Client: What surface does this nanobody cover on its target, a dynein light chain from Panagrolaimomorpha?

Target: MKALTSPTLSSSSTSSTTINDDSIEPRITIKTVETENQKLLYAQQIIRELILSGKREEKDVAAKLKQSFDKTFGGTWHCIVGTSFGANLTHLENSFLYFYVENFAVMIFKCV

Starting nanobody: EVQLVESGGGLVQAGGSLRLSCVASGITISSQFMAWYRQPPGNERDWVATISRWMPLYADSVKGRFTVSRDNAKNTLYLQMNSLEPEDTATYYCWDLTRDIWGQGTLVTVSS

Structure prediction before any mutation:
């Protein structure tokens, strides 16, 4: 077995090389939005910030989204993040959103 | 010691304007995800605006009237409030997502 030390060309050291193409933000695909568009945009910005800061554990992302939604919009919100899951739930009117970030599904909703 | 300190609140007639400031010390706020909230008398805290690396976001009730901005050289977050209405009466707080810290608040009273 060879040593795979791939120090991989970490690119960003100090060389300002340049024009990177698009510094690609994570791709977001909307599935269902039954709430105000501002909540969807808010969730997207939180997730982008978390990803840029290197936080990618599904449960940690879910916890931060839920905590931020509670603080910002009031009530008690719930959040599920994962790559594959089924869900069957009942939520309050105007309190459900569901979208993907890359291949992670994110579901945020309020039940009572 | 990390602190956020709001100022600029006061009494203003309906239709008037105020600019609130939130001066940060102990942390650098450039590029940070930060927000303004307000707590009307006797009510829960409501979100007002968010500023981050991306476009600012606003609650529907203030969109078009309020503008959030940041002066990195002064390490200060601002909220410009125009066309004030009595319903804007509240204590206004700034908040930093990463450290989950709040300022002490500044009171805005809009008389009719």
């Amino acid at each position: 077995m060879k040593a795979l030390t791939s120090p991989t060309l970490s690119s960003s050291s100090t060389s300002s090389t340049t024009i990177n193409d698009d510094s690609i933000e994570p791709r977001i695909t909307i599935k269902t939005v039954e709430t105000e568009n501002q909540k969807l945009l808010y969730a997207q910005q939180i997730i982008r910030e978390l990803i840029l800061s290197g936080k990618r554990e599904e449960k940690d992302v879910a916890a931060k989204l839920k905590q931020s939604f509670d603080k910002t919009f009031g009530g008690t919100w719930h959040c599920i993040v994962g790559t594959s899951f089924g869900a069957n739930l009942t939520h309050l009117e105007n309190s459900f959103l569901y979208f993907y970030v890359e291949n992670f599904a994110v579901m945020i909703f309020k039940c009572v | 010691e990390v602190q956020l300190v709001e100022s600029g609140g006061g009494l203003v007639q309906a239709g008037g304007s105020l600019r609130l400031s939130c001066v940060a010390s102990g942390i650098t706020i450039s590029s940070q995800f930060m927000a303004w909230y307000r707590q009307p008398p006797g009510n829960e805290r409501d979100w007002v605006a968010t500023i981050s690396r991306w476009m600012p976001l606003y609650a529907d009730s203030v969109k078009g009237r309020f503008t959030v901005s940041r002066d990195n050289a002064k390490n200060t977050l601002y909220l410009q409030m125009n066309s004030l209405e009595p319903e804007d009466t509240a204590t206004y707080y700034c908040w930093d997502l990463t450290r989950d810290i709040w300022g002490q608040g500044t009171l805005v009273t809009v008389s009719s």

Consultant: A largely helical one, where the target's hydrophobic L41, Y42, I46 and L52 lie among polar Q45 and charged E49, K64 and K71. Numbering is sequential along each chain, and every change is in the binder. All structures and binding effects here are computed, not measured.

Client: The first trial combines F33→I and R53→Y. In CDR1, F33 rests against target Y42, Q45, I46 and E49. In CDR2, R53 forms a salt bridge with E49 and touches L52. What outcome is expected?

Consultant: Probably much weaker binding, with no reliable pose. Losing both a broad ring and a charge pair may be responsible, but their effects can't be separated.

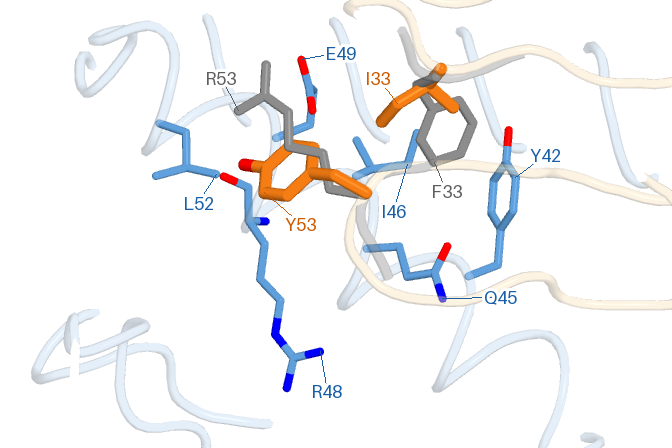
F33→I and R53→Y overlaid on the earlier pose near target Y42, Q45, I46, E49 and L52, with old side chains gray, new ones orange and target residues blue. Each close-up shows one of several predicted models, with close polar atoms joined by dashes; only those that persist from model to model count as bonds in the text.

Client: Take F33→V with Y58→A, where CDR2's Y58 only grazes target Q38. Is stronger binding predicted?

Consultant: No, it appears comparable, so the start remains the working design. V33 keeps only target E49, A58 has no stable contact, and binder S52 loses its hydrogen bond to Q45. Binder W47 and D60 gain contacts with Y42 and Q38 respectively, perhaps compensating.

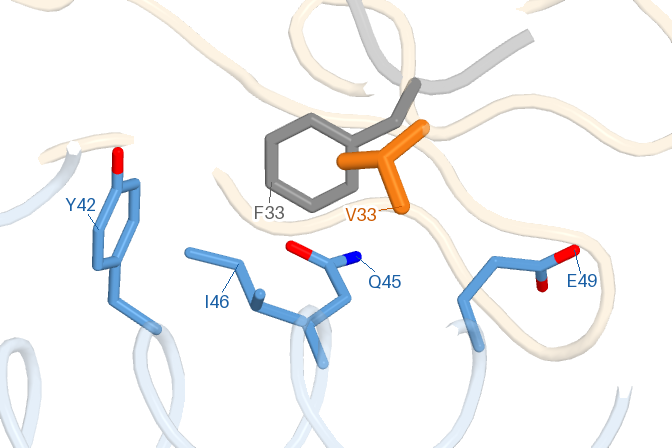
F33→V beside target Y42, Q45, I46 and E49.

Client: Are R53→S and A59→S tolerated? R53 has its salt bridge, while A59 in CDR2 brushes target Q38.

Consultant: No, predicted affinity falls sharply and no dependable pose emerges. Arginine's lost reach and charge are plausible causes, though A59→S may contribute.

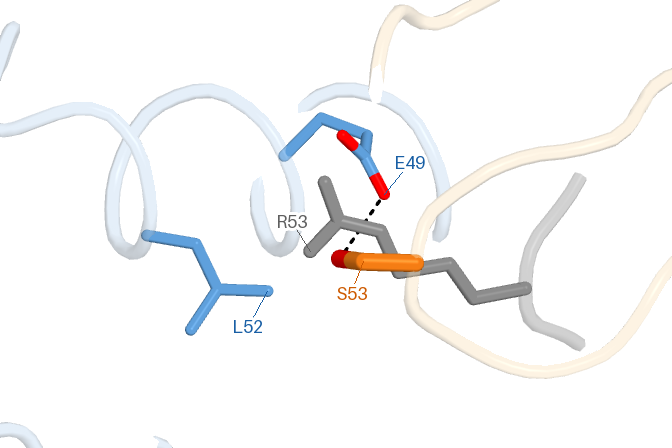
R53→S beside target E49 and L52.

Client: What is expected of L57→Y with A59→V? CDR2's L57 lies against target L41, Y42 and Q45.

Consultant: Probably greatly diminished binding, and the binder's placement is uncertain. Both side chains grow, so crowding is possible.

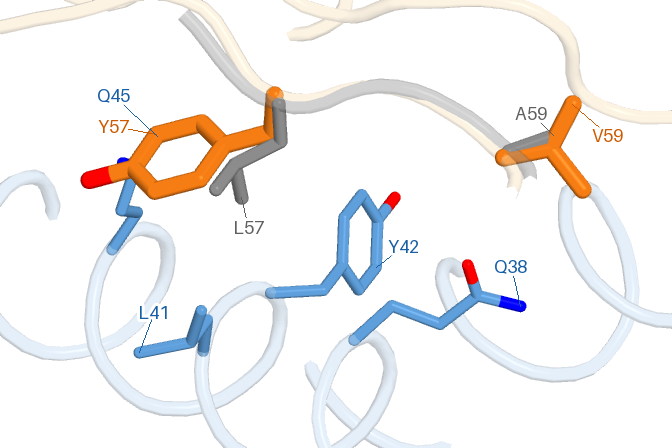
L57→Y and A59→V overlaid on the earlier pose near target Q38, L41, Y42 and Q45.

Client: In CDR2, S52 hydrogen-bonds to target Q45, as does the backbone of M55. Do S52→T and M55→E strengthen predicted binding?

Consultant: No, it appears far weaker, without a trustworthy pose. Glutamate may be unwelcome where a hydrophobic methionine sat, but neither change is isolated.

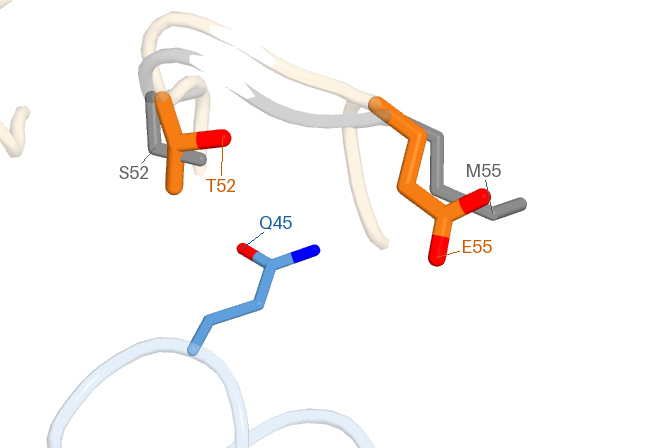
S52→T and M55→E overlaid on the earlier pose near target Q45.

Client: Are S31→K and L97→F tolerated? S31 in CDR1 has no consistent contact, and L97 in CDR3 touches target I46, E49 and K64.

Consultant: Yes, and predicted affinity even improves, making this the working design. F97 keeps those contacts, adds target L50 and makes a backbone hydrogen bond to K64, while K31 skims E49. The ring may fill the hydrophobic patch better, though the credit belongs to the pair. The gain comes despite binder R53 losing its salt bridge and W54 its packing on target E25.

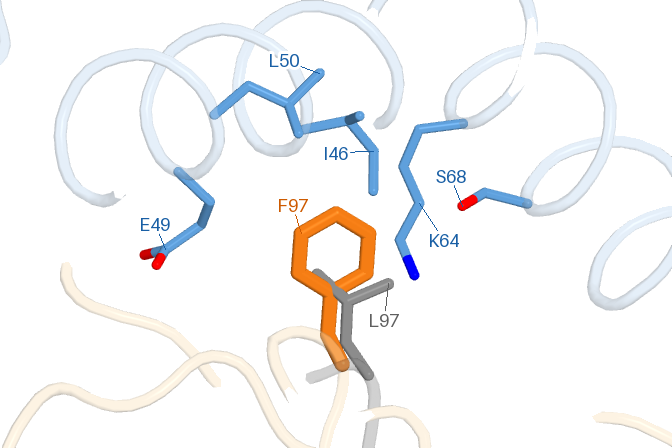
L97→F beside target I46, E49, L50, K64 and S68.

Client: CDR3's T98 only just reaches target E49. What is the expected outcome of T98→L?

Consultant: Probably improved binding, and L98 joins the working design. It settles against target E49 and S53. The longer side chain seems to cover surface that threonine misses; even polar residues offer carbon atoms to pack against.

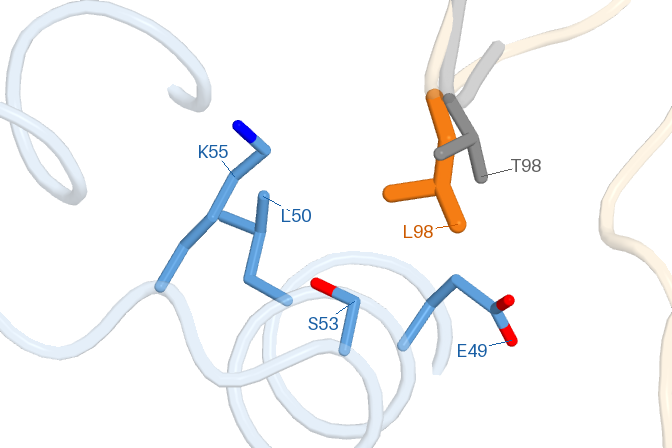
T98→L beside target E49, L50, S53 and K55.

Client: Binder R53 now just leans on target L52. Is R53→S alone predicted to bind more strongly?

Consultant: No, it appears much weaker. Serine scarcely reaches target E49 or L52, binder W54 loses its hydrogen bond to E25, and L98 comes off E49. Arginine evidently matters even without the salt bridge, perhaps by supporting neighboring contacts.

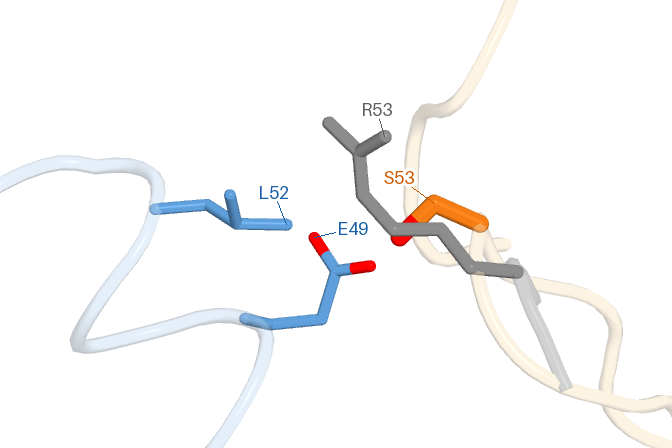
R53→S beside target E49 and L52.

Client: Are F33→L and L98→G tolerated? F33 spans target Y42, Q45, I46 and E49, and L98 covers E49 and S53.

Consultant: No, predicted affinity is lost. L33 retains only Q45 and E49, and glycine makes no lasting contact. Reduced packing at either site could explain it.

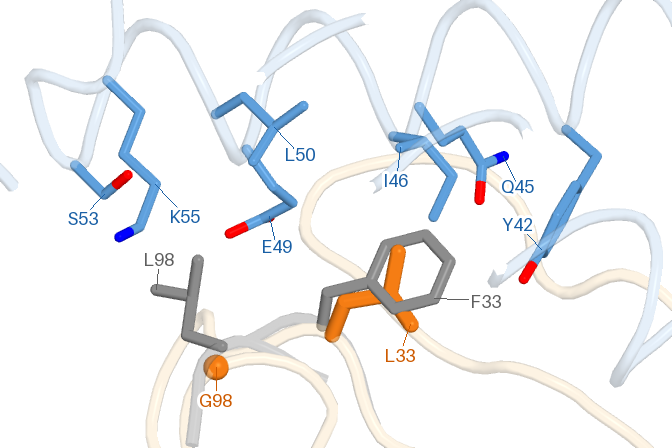
F33→L and L98→G beside target Y42, Q45, I46, E49, L50 and S53.

Client: What should we expect from F33→Y with L57→F, at the two positions flanking target Y42 and Q45?

Consultant: Probably a large loss of binding. Y33 gains a hydrogen bond to Y42 but leaves Q45, and F57 keeps leucine's partners. Binder M55 picks up Q45, yet W47 loses target Q38 and F73, and W54 loses its bond to E25. The added bulk may unsettle the wider interface.

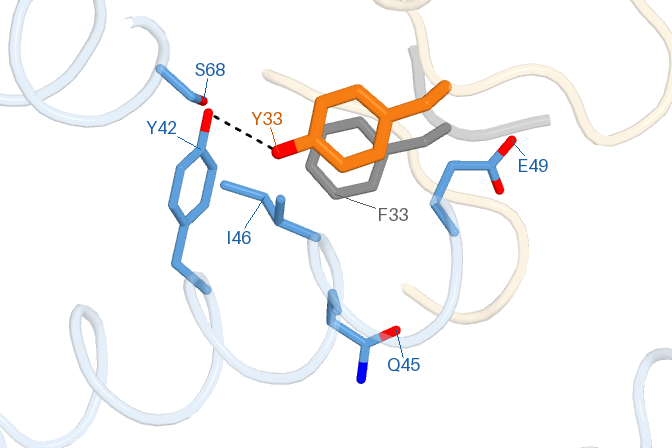
F33→Y beside target Y42, Q45, I46, E49 and S68.

Client: F33→K replaces the ring next to target E49 with a positive charge. Is tighter binding predicted?

Consultant: No, it appears far weaker. K33 touches I46 and E49 without a salt bridge and gives up Y42 and Q45, while binder L98 loses E49. A charge probably sits poorly in this partly hydrophobic spot.

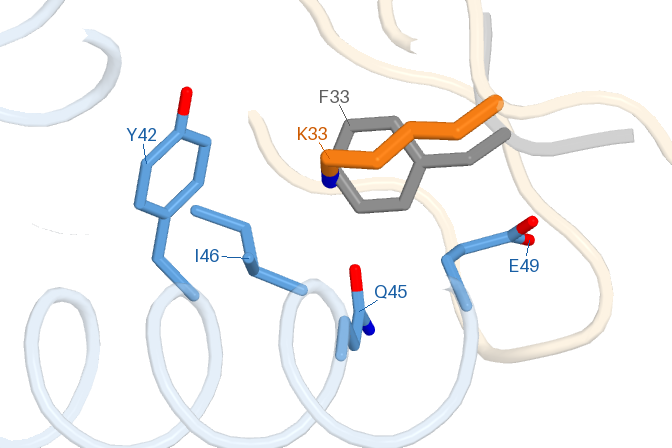
F33→K beside target Y42, Q45, I46 and E49.

Client: Are F33→L and F97→L tolerated together? Both rings contact target I46 and E49, and F97 also reaches L50 and K64.

Consultant: No, modelled affinity drops steeply and the pose shifts. L33 loses Y42, while L97 touches only Y42 and I46. Binder T50 takes over the Q45 hydrogen bond from S52, and L98 moves from target S53 to L50. Two smaller side chains may fail to hold the binder in register.

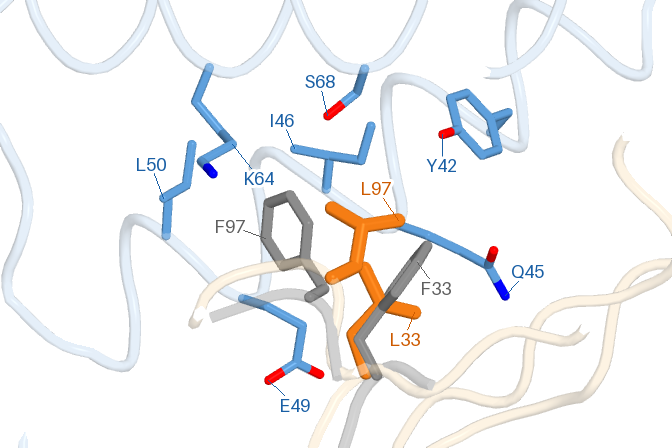
F33→L and F97→L beside target Y42, Q45, I46, E49, L50 and K64.

Client: CDR2's T50 lightly touches target Y42 and Q45. What is the expected result of T50→N?

Consultant: Probably unchanged binding, so T50 stays. Asparagine packs against Y42 and hydrogen-bonds to Q45, but binder F33 loses Q45, which looks like an even trade.

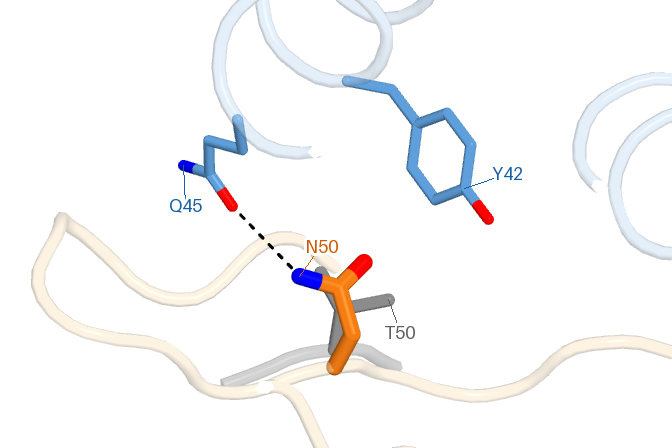
T50→N beside target Y42 and Q45.

Client: Is F33→W, with a larger ring over target Y42, Q45, I46 and E49, predicted to bind more strongly?

Consultant: No, it appears weaker. Tryptophan touches the same residues, so the contacts don't explain the loss.

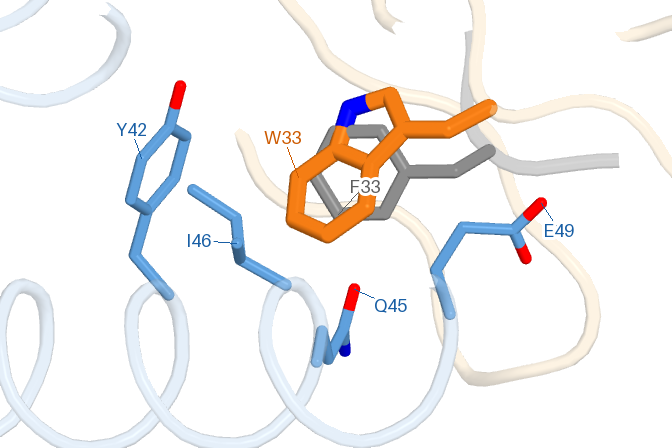
F33→W beside target Y42, Q45, I46 and E49.

Client: Are S52→T and P56→I tolerated? S52 hydrogen-bonds to target Q45, and P56, also in CDR2, has no regular contact.

Consultant: Yes, predicted affinity improves, and both enter the working design. T52 keeps the bond and also packs against Q45. Binder M55 now lies against L41 and Q45, although its backbone bond to Q45 and W54's bond to E25 are lost. I56 makes no stable contact, but replacing proline may let the loop resettle. Threonine's success here also points toward M55→E as the trouble in the earlier pairing.

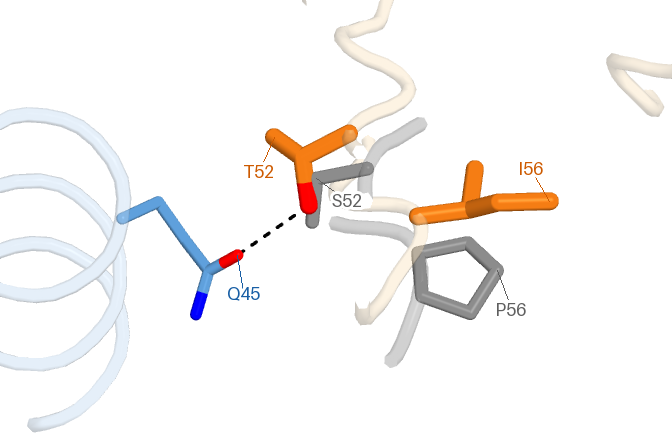
S52→T and P56→I near target Q45.

Client: CDR3's D100 forms a salt bridge with target K71. What is expected of D100→E?

Consultant: Probably unchanged binding, and D100 is kept. The longer glutamate pairs with target K64 instead, apparently swapping one salt bridge for a similar one.

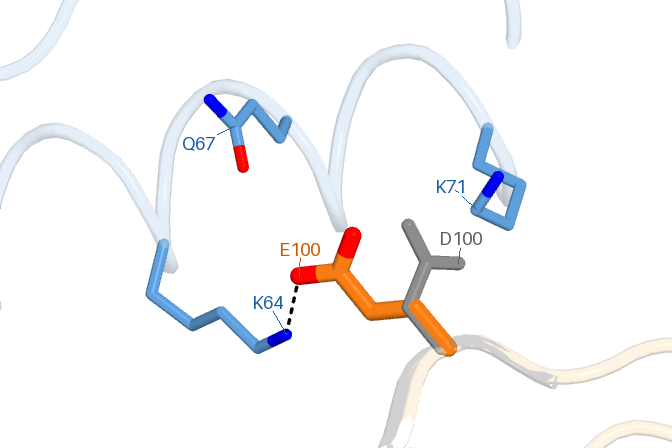
D100→E beside target K64, Q67 and K71.

Client: Do the reversions T52→S and F97→L strengthen predicted binding? T52 engages target Q45, and F97 contacts I46, E49, L50 and K64.

Consultant: No, it appears weaker, so the working design stands. S52 keeps both kinds of contact with Q45, and binder Y37 adds packing on T72, but L97 falls short of L50. That suggests the ring's reach matters, although the serine may share responsibility.

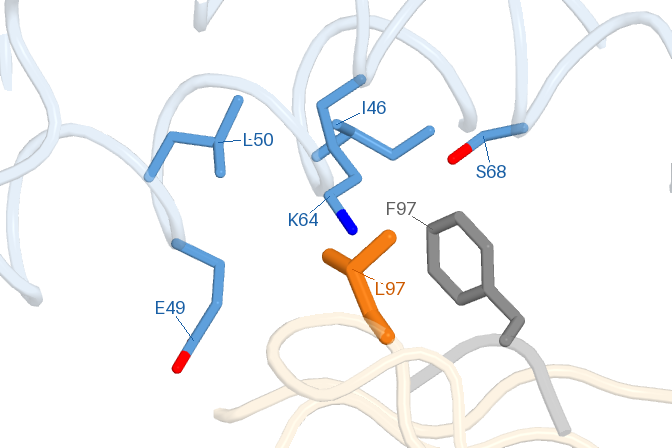
F97→L beside target I46, E49, L50, K64 and S68.

Client: Which design comes out best?

Consultant: The one carrying S31→K, S52→T, P56→I, L97→F and T98→L. It is predicted to bind far better than the start, with a confidently modelled interface.

Final nanobody: EVQLVESGGGLVQAGGSLRLSCVASGITISKQFMAWYRQPPGNERDWVATITRWMILYADSVKGRFTVSRDNAKNTLYLQMNSLEPEDTATYYCWDFLRDIWGQGTLVTVSS

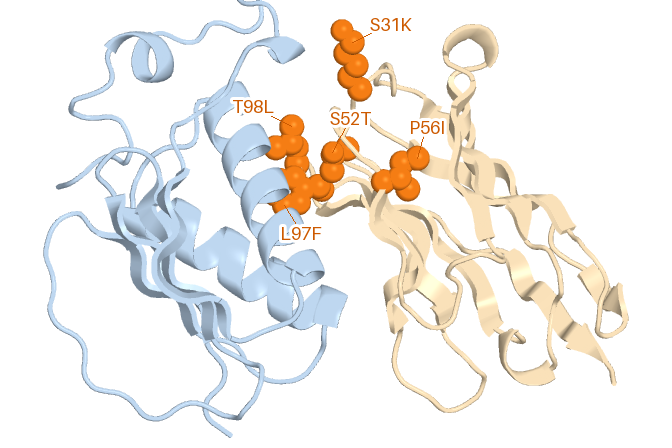
The final complex, with the target pale blue, the binder pale orange and the side chains that differ from the start as orange spheres.

Client: What does this target want from a binder?

Consultant: The predictions favor hydrophobic packing along its helical face. In CDR3, that means phenylalanine at binder position 97, reaching target I46 and L50, and leucine at 98 against E49 and S53. At 33, phenylalanine is preferred over tryptophan and especially lysine, though valine holds level when paired with Y58→A.

In CDR2, they favor arginine at 53 by target L52, a small hydroxyl side chain at 52 for Q45, and M55 and L57 over L41. Either acid at 100 finds a target lysine. Framework residues Y37, W47 and W102 complete the interface around target K71, T72 and F73, but are never varied.

Avoid serine at 53 and lysine at 33. Be wary of aromatics at 57, glutamate at 55 and shrinking 97 or 98, though those losses all come from paired changes. An extra hydrogen bond alone is no reason to expect tighter binding.